# Reading a nanobody interface on a Parcubacteria deaminase domain

The target is a CMP/dCMP-type deaminase domain-containing protein from an unclassified member of the Parcubacteria group.

Target sequence: MNKNRTARDFVIDIASRSPCRIRVAAVLSDNHGIFSWGWNHPAPDGSGVHAEEHAISRANRRRLKGSRLTVFGARRKNEAPVTARPCKDFCLLLALKYGIAVIEYGTKSGTWIVEKLGYVRAR

The site combines an exposed helix face, aromatic side chains on strands, several arginines and the surrounding loops. The binder is a nanobody, numbered sequentially along its chain rather than by an antibody scheme.

Starting nanobody: QVQLQESGGGLVQAGGSLRLSCAASGSTGSIDLAGWYRQAPGKQRELVAVIFKSSTVYADSVKGRFTISRDNAKNTVYLQMDSLRPEDTAVYYCNAELEYSVTEEYWGQGTQVTVSS

Modelled complex:
Amino acid sequence: MNKNRTARDFVIDIASRSPCRIRVAAVLSDNHGIFSWGWNHPAPDGSGVHAEEHAISRANRRRLKGSRLTVFGARRKNEAPVTARPCKDFCLLLALKYGIAVIEYGTKSGTWIVEKLGYVRAR
Amino acid sequence: QVQLQESGGGLVQAGGSLRLSCAASGSTGSIDLAGWYRQAPGKQRELVAVIFKSSTVYADSVKGRFTISRDNAKNTVYLQMDSLRPEDTAVYYCNAELEYSVTEEYWGQGTQVTVSS
């Protein structure tokens, strides 16, 4: 089974849950399949919640270490993809904190970029 | 307020089948995203299956044996469980998010599935 393709298909669909002008969604998966997802949205206090943060906060914490985080973004008005790399200052740090091993994200050209997180620094 | 009611659980022999149903009541909208989770004694709740639009996702442990589906007219989600094994024994919970809910999720109270060897 191609688990990367399944996470990519689901994250694109789940982005439609976002109420934001730029819809972003994130999916967490491991060798046993998808186990969590999230999308960006406003918090009750008006601050923004990132898709990655939402997915991680809802996850079974035991499955985060060694997992893959798949992120996709698109403009709400025309569904045009945007480059959705997890931000350095928060979401990437959060992924590193929980031992997420791989991020992958969609680009504005419709391709995917894959980056290993724990290979060089986290060990 | 929205209430989710699971049904269809029970005792079954290994190799048997069960069909779980989860009906939403008190709702003004359709089920948009829905799933089934399970929790065995002493374990954390785990995802079994989810359905959103045309996308379905299954835990590897149930893929090929379980099928999630929904009937939008009845505002109901189903889990067909075939080739049941003793390790499938758990309380099964329905989870749903409705069209007008951004982050509000609803949970059922659970239905027991027991698979005897």
């Amino acid at each position: 089974m191609n688990k990367n393709r399944t996470a990519r298909d689901f994250v694109i669909d789940i982005a439609s849950r976002s109420p934001c002008r730029i819809r972003v969604a994130a999916v967490l998966s491991d060798n046993h399949g998808i186990f969590s997802w999230g999308w960006n949205h406003p918090a009750p206090d008006g601050s923004g919640v990132h898709a990655e943060e939402h997915a991680i906060s809802r996850a079974n914490r035991r499955r985060l270490k060694g997992s893959r985080l798949t992120v996709f973004g698109a403009r709400r008005k025309n569904e045009a993809p945007v480059t959705a790399r997890p931000c350095k200052d928060f979401c990437l740090l959060l992924a590193l904190k929980y031992g997420i091993a791989v991020i992958e994200y969609g680009t504005k050209s419709g391709t995917w970029i894959v980056e290993k997180l724990g290979y060089v620094r986290a060990r | 307020q929205v209430q989710l009611q699971e049904s269809g659980g029970g005792l079954v022999q290994a190799g048997g089948s069960l069909r779980l149903s989860c009906a939403a009541s008190g709702s003004t909208g359709s089920i948009d995203l829905a799933g089934w989770y399970r929790q065995a004694p002493g374990k954390q709740r785990e995802l079994v299956a989810v359905i959103f639009k045309s996308s379905t996702v299954y835990a590897d442990s149930v893929k090929g044996r379980f099928t999630i589906s929904r009937d939008n007219a009845k505002n109901t989600v189903y889990l067909q469980m075939d080739s049941l094994r003793p390790e499938d024994t758990a309380v099964y919970y329905c989870n749903a998010e409705l069209e007008y809910s951004v982050t509000e999720e609803y949970w059922g109270q659970g239905t027991q599935v027991t698979v005897s060897s």

The target's helix presents F10, D13, I14, S16 and R17. Its strands supply W37, W39 and H41, and R58 sits on another helical stretch.

Nothing here is measured: all structures and binding effects are computational predictions. Each trial makes one or more substitutions in the baseline, the best design up to that point, and is compared with it.

## The three CDRs against the helix and strands

Trial 1, the L33H/S55Y/S101Y variant, is one to drop, with far worse predicted binding. In the baseline, CDR1's L33 rests against the target's I14 and W37. CDR2's S55 touches target F10 and hydrogen-bonds to D13, while CDR3's S101 makes a backbone hydrogen bond with target R17. The variant cannot be placed reliably, so its contacts are unknown. Rings may crowd these positions, but no single substitution can be blamed.

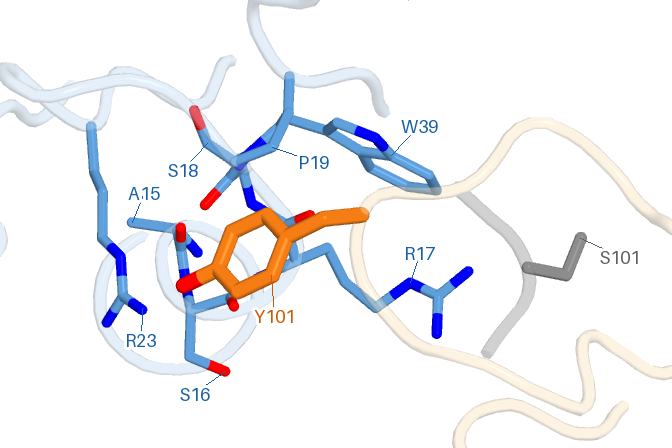
S101Y overlaid on the baseline pose near target R17, P19 and W39, with the old side chain gray, the new one orange and target residues blue. Here and below, any dashes link polar atoms that lie close in one sampled model; the text follows the consensus of the predictions, so the two can differ.

Trial 2 combines F52S, K53L and L98Y, and predicted affinity falls sharply. In CDR2, F52 lies across the target's D13, I14 and R17, and K53 hydrogen-bonds to target S16. CDR3's L98 only grazes R17. No dependable pose emerges, plausibly because serine gives up the ring's broad surface and leucine cannot make lysine's side-chain hydrogen bond.

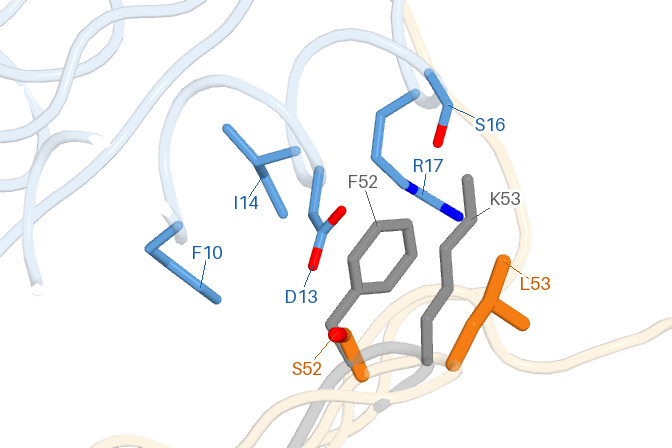
F52S and K53L overlaid on the baseline pose beside target D13, I14, S16 and R17.

In trial 3, modelled binding after L33Y alone deteriorates severely, and the binder's position becomes uncertain. Leucine suits the nonpolar surface of target I14 and W37. Tyrosine's longer, rigid, hydroxyl-tipped side chain probably fits that space poorly.

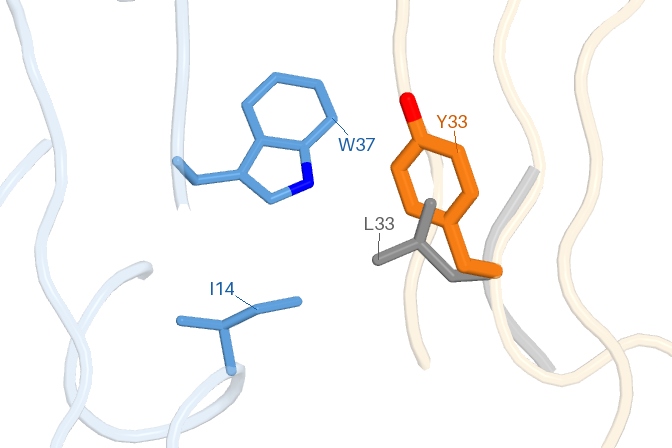
L33Y overlaid on the baseline pose next to target I14 and W37.

Introduced together in trial 4, D32Y, V57R and E105D greatly impair predicted binding. D32 in CDR1 and E105 in CDR3 form salt bridges with target R17 and R58, respectively, while CDR2's V57 nestles against target F10 and I34. The variant has no trustworthy pose. Removing one acid, shortening another and putting a charge on a greasy patch could each contribute.

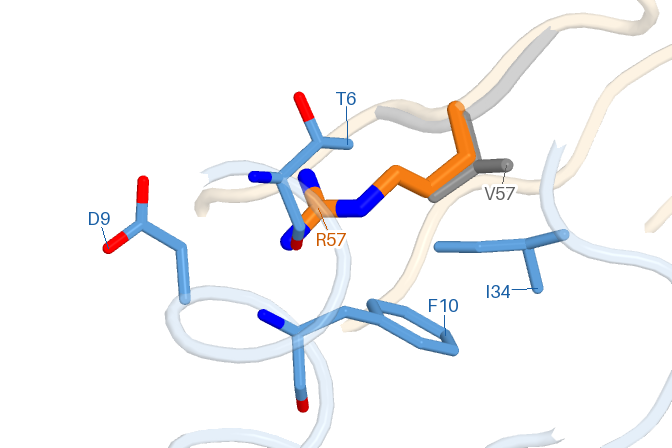
V57R overlaid on the baseline pose near target F10 and I34.

## CDR2 and CDR3 along the helix

Trial 5's F52E variant is a discard, predicted to bind far worse and lacking a settled pose. Glutamate might seem a partner for target R17, but the phenylalanine it replaces also covers I14 and the acidic D13. Lost nonpolar contact and charge repulsion are both likely costs.

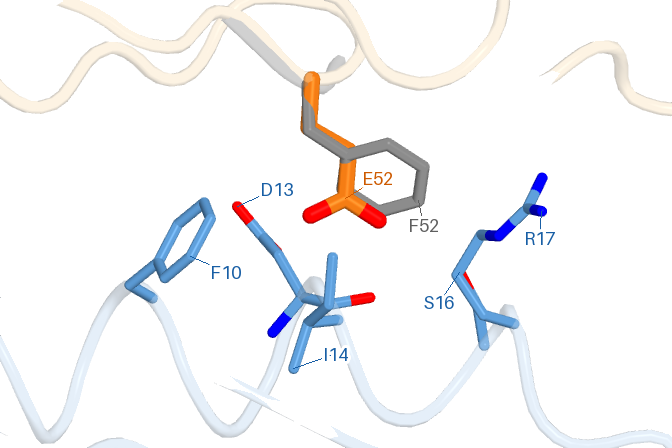
F52E overlaid on the baseline pose by target D13, I14 and R17.

With D32H, F52Q and V102N in trial 6, computed affinity decreases steeply and the placement is unreliable. Besides changing the acid facing target R17 and the ring on the helix, this alters CDR3's V102, which touches target P19 and H41 and makes a backbone hydrogen bond with W39. Asparagine could keep that bond but is probably a poorer match for proline's nonpolar ring.

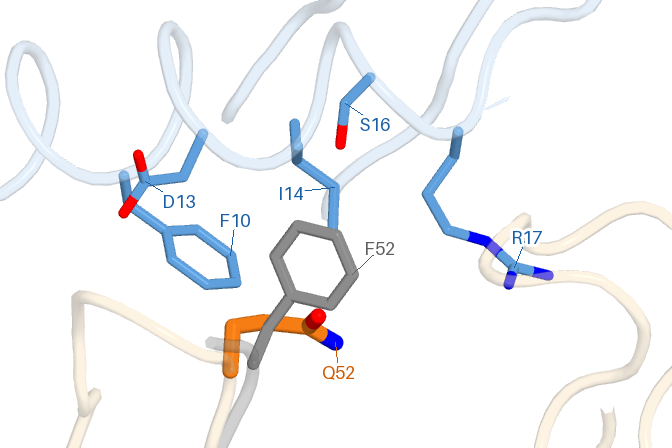
F52Q overlaid on the baseline pose by target D13, I14 and R17.

Predicted binding after F52L, in trial 7, deteriorates, though less drastically. The complex is again too uncertain to yield contacts. Hydrophobicity alone seems insufficient here: branched leucine may not span target D13, I14 and R17 as the flat ring does.

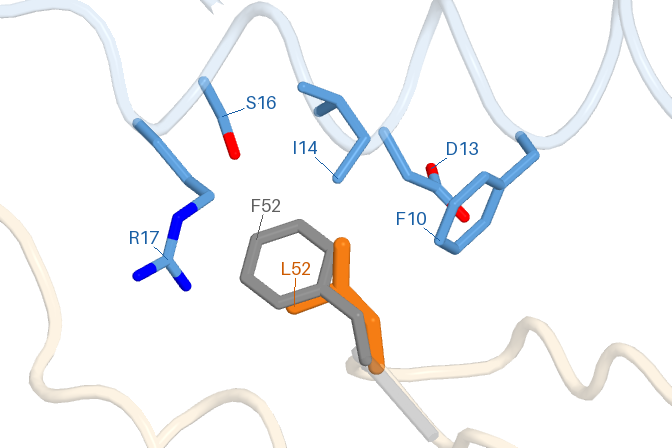
F52L with target F10, D13, I14 and R17.

In trial 8, V50Q and S101T together weaken predicted binding and leave the pose unresolved. V50 in CDR2 sits against target W37, where a longer, polar glutamine may be unwelcome. Threonine could in principle preserve S101's backbone bond with target R17, but this pairing cannot separate the two effects.

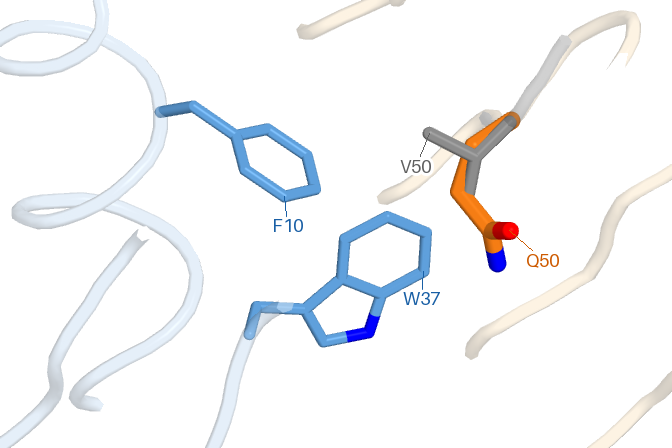
V50Q beside target F10 and W37.

The F52L/S101M variant of trial 9 is set aside, with much worse predicted binding and no reliable pose. The loss exceeds that of F52L alone, suggesting that a long methionine in place of the small serine by target R17 adds a cost of its own.

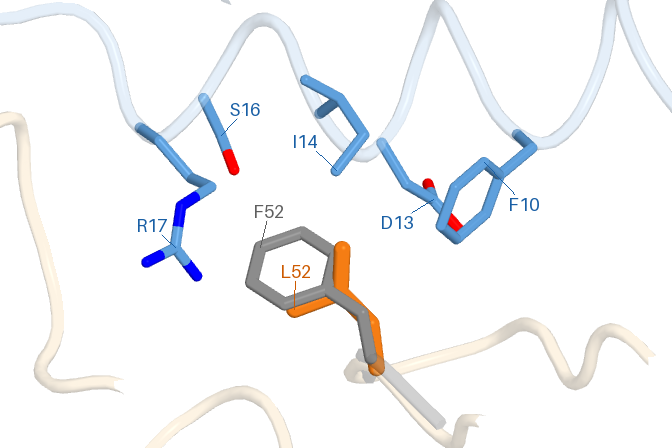
F52L against target D13, I14 and R17.

Trial 10 makes only S101G, and expected affinity decreases. Glycine still has the backbone atoms that bond with target R17, yet the binder finds no well-defined position. Its extra flexibility may loosen CDR3, or the serine hydroxyl may help in a way the contacts do not reveal.

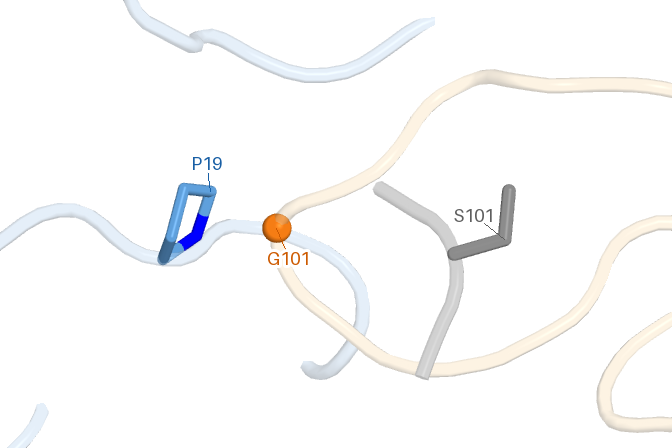
S101G overlaid on the baseline pose near target P19.

After S55R, V57I and A59G in trial 11, computed binding deteriorates badly, with no credible pose. All lie in CDR2: S55 by target F10 and D13, V57 by F10 and I34, and A59 just brushing H32. Arginine could pair with D13 in principle, but its bulk may not fit, and the other substitutions cloud the reading.

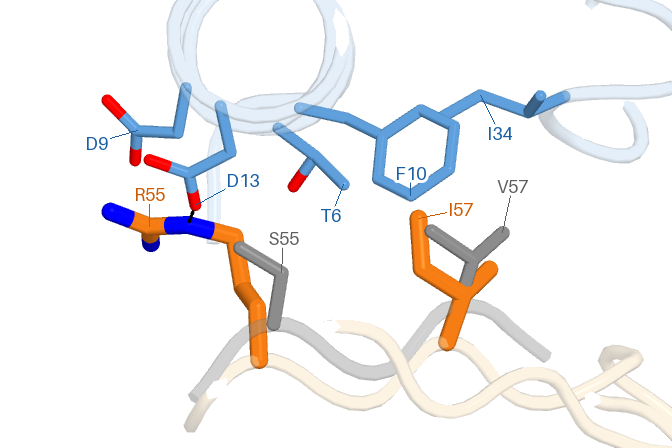
S55R and V57I near target F10, D13 and I34.

Introducing L33G and S55K in trial 12 strongly impairs modelled binding and leaves the docking uncertain. Glycine removes the side chain that meets target I14 and W37, and lysine replaces the compact hydrogen-bond partner of D13. Either could be responsible.

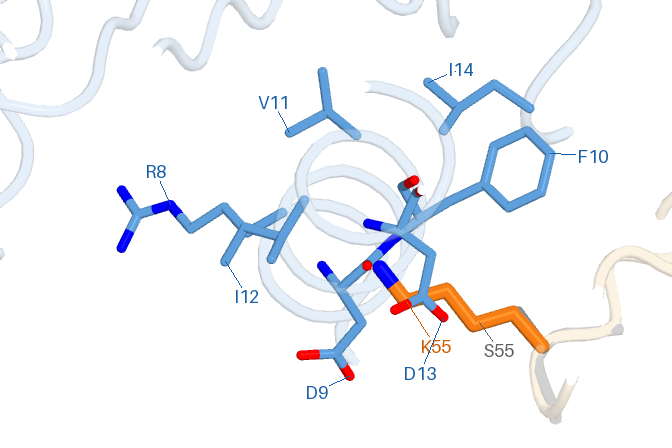
S55K overlaid on the baseline pose near target D9, F10 and D13.

Trial 13's F52M/K53R/T103H variant brings no real gain or loss in predicted binding, so the baseline stays. M52 keeps the contacts with target D13, I14 and R17, perhaps because flexible methionine can follow the same surface. R53 only skims target S16, and CDR3's residue 103 trades its contact with target H41 for a faint one with P44. The binder's L33 also loses I14, E97 loses W39, and S101 loses its backbone bond with R17. The contacts do not explain why these losses cost so little.

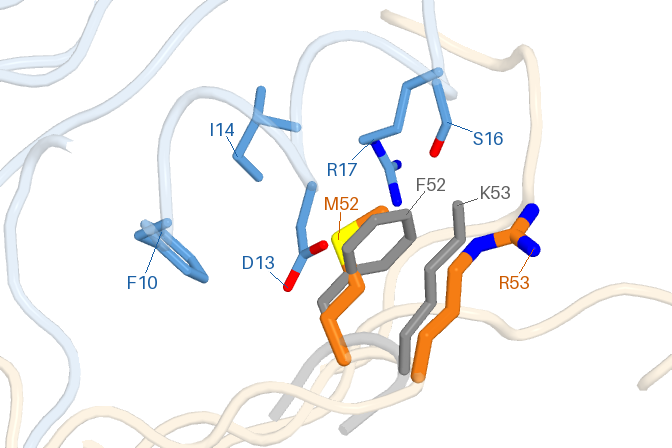
F52M and K53R with target D13, I14, S16 and R17.

## CDR2 and the target's N-terminal loop

In trial 14, the T56I variant's predicted affinity increases, and it becomes the baseline. T56 in CDR2 has no consistent target contact, whereas I56 forms a backbone-to-backbone hydrogen bond with target R5. The side chain cannot make that bond itself, so isoleucine presumably helps the two backbones settle alongside each other.

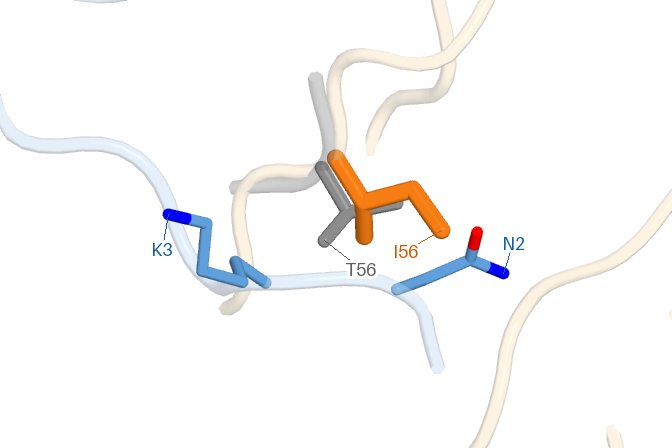
T56I next to target N2 and K3.

Modelled binding after F52Y, in trial 15, deteriorates sharply. Tyrosine retains the contacts with target D13, I14 and R17 and adds a hydrogen bond to S16. However, the binder's S55 loses the hydrogen bond to target R5 that it has in the new baseline. Accommodating the hydroxyl may shift CDR2, though the contacts hardly account for so large a loss.

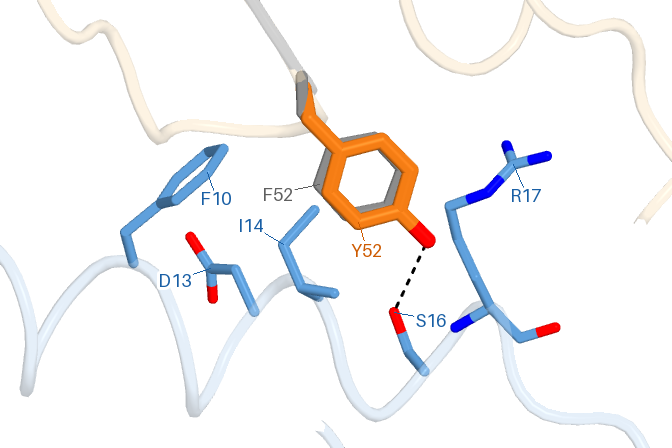
F52Y beside target D13, I14, S16 and R17.

## Around the target's W37 and R17

Introduced in trial 16, V50A and L98F improve predicted binding, and both carry forward. V50 by now touches target F10 as well as W37, and alanine keeps only W37. F98 retains the backbone hydrogen bond with target R17 that L98 makes in this baseline, and the binder's V102 gains one to R17 too. CDR3 may be seating better, but neither substitution can claim sole credit.

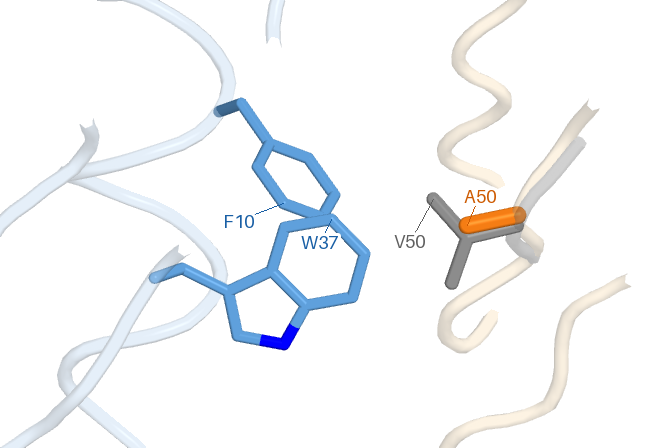
V50A beside target F10 and W37.

Trial 17's K53R/Y100G/S101T variant is a keeper, predicted to bind better, and becomes the baseline. K53 has only marginal contact with target S16 at this stage, whereas R53 hydrogen-bonds to it. T101 keeps the backbone bond with target R17 and adds another hydrogen bond to that residue, while the binder's F52 gains contact with F10. CDR3's residue 100 has no lasting target contact before or after, so any effect of glycine is probably on loop shape.

K53R and S101T both appear in earlier variants that bring no gain, so their value may depend on the accompanying substitutions.

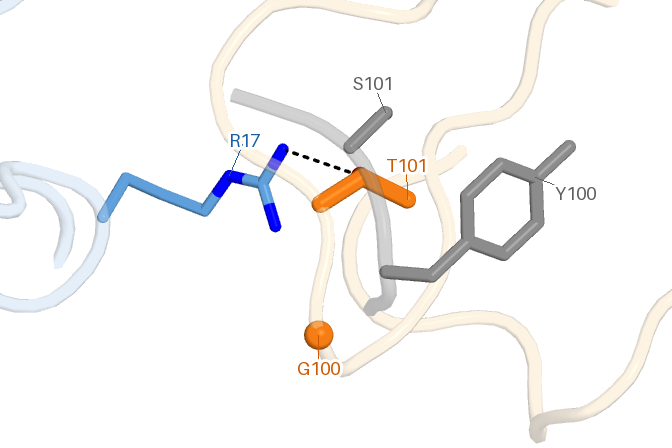
S101T and Y100G near target R17.

With D32N in trial 18, predicted affinity decreases greatly, and the baseline stands. Asparagine is nearly aspartate's shape but has no charge, and the salt bridge with target R17 fades to a glancing contact. The binder's E97 also loses its salt bridge with R58, L33 loses W39, and F52 loses F10. New contacts from binder Y37 to R58 and from T103 to W39 do not compensate. The charge at position 32 appears to position the wider interface.

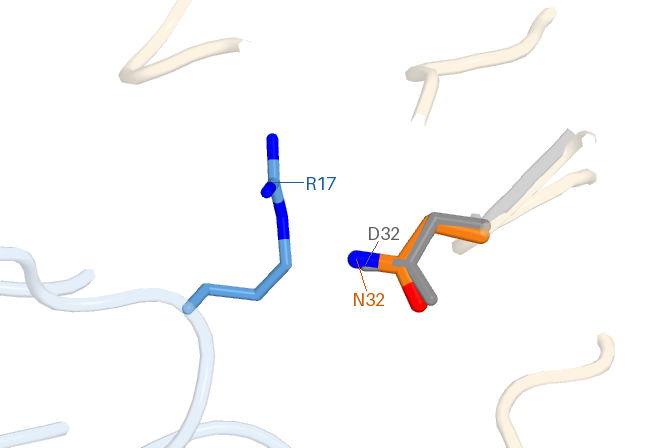
D32N facing target R17.

## What this target wants from a binder

The best design is the one from trial 17. It carries V50A, K53R, T56I, L98F, Y100G and S101T, and is predicted to bind far better than the starting nanobody, with a confidently modelled interface.

Final nanobody: QVQLQESGGGLVQAGGSLRLSCAASGSTGSIDLAGWYRQAPGKQRELVAAIFRSSIVYADSVKGRFTISRDNAKNTVYLQMDSLRPEDTAVYYCNAEFEGTVTEEYWGQGTQVTVSS

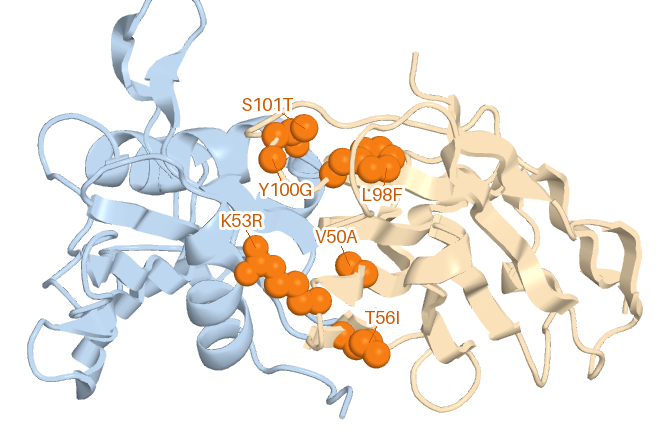
The final complex, with the target pale blue, the binder pale orange and side chains that differ from the start as orange spheres.

The predictions favor acids facing the target's arginines: the binder's D32 at R17, E97 at R17 and R58, and E105 at R58. Only position 32 is tested alone, and even neutral asparagine is costly there. Target R17 also takes backbone hydrogen bonds from CDR3, where position 101 does best with a small hydroxyl-bearing residue.

Over the target's F10, D13, I14 and R17, they favor phenylalanine at binder position 52. Methionine is tolerated in one combination, while leucine, tyrosine and glutamate each lower predicted affinity. Compact nonpolar side chains suit the neighboring surfaces: binder L33 and A50 against W37, V57 against F10 and I34, and V102 against P19 and H41.

In the rest of CDR2, the favored design has S55 bonding to target D13 and R5, R53 reaching S16, and I56 pairing its backbone with R5. The predictions argue against tyrosine at 33 and glycine at 101 and, on weaker evidence from combined substitutions, against bulky residues at 55 or 101 and long polar ones at 50 or 57.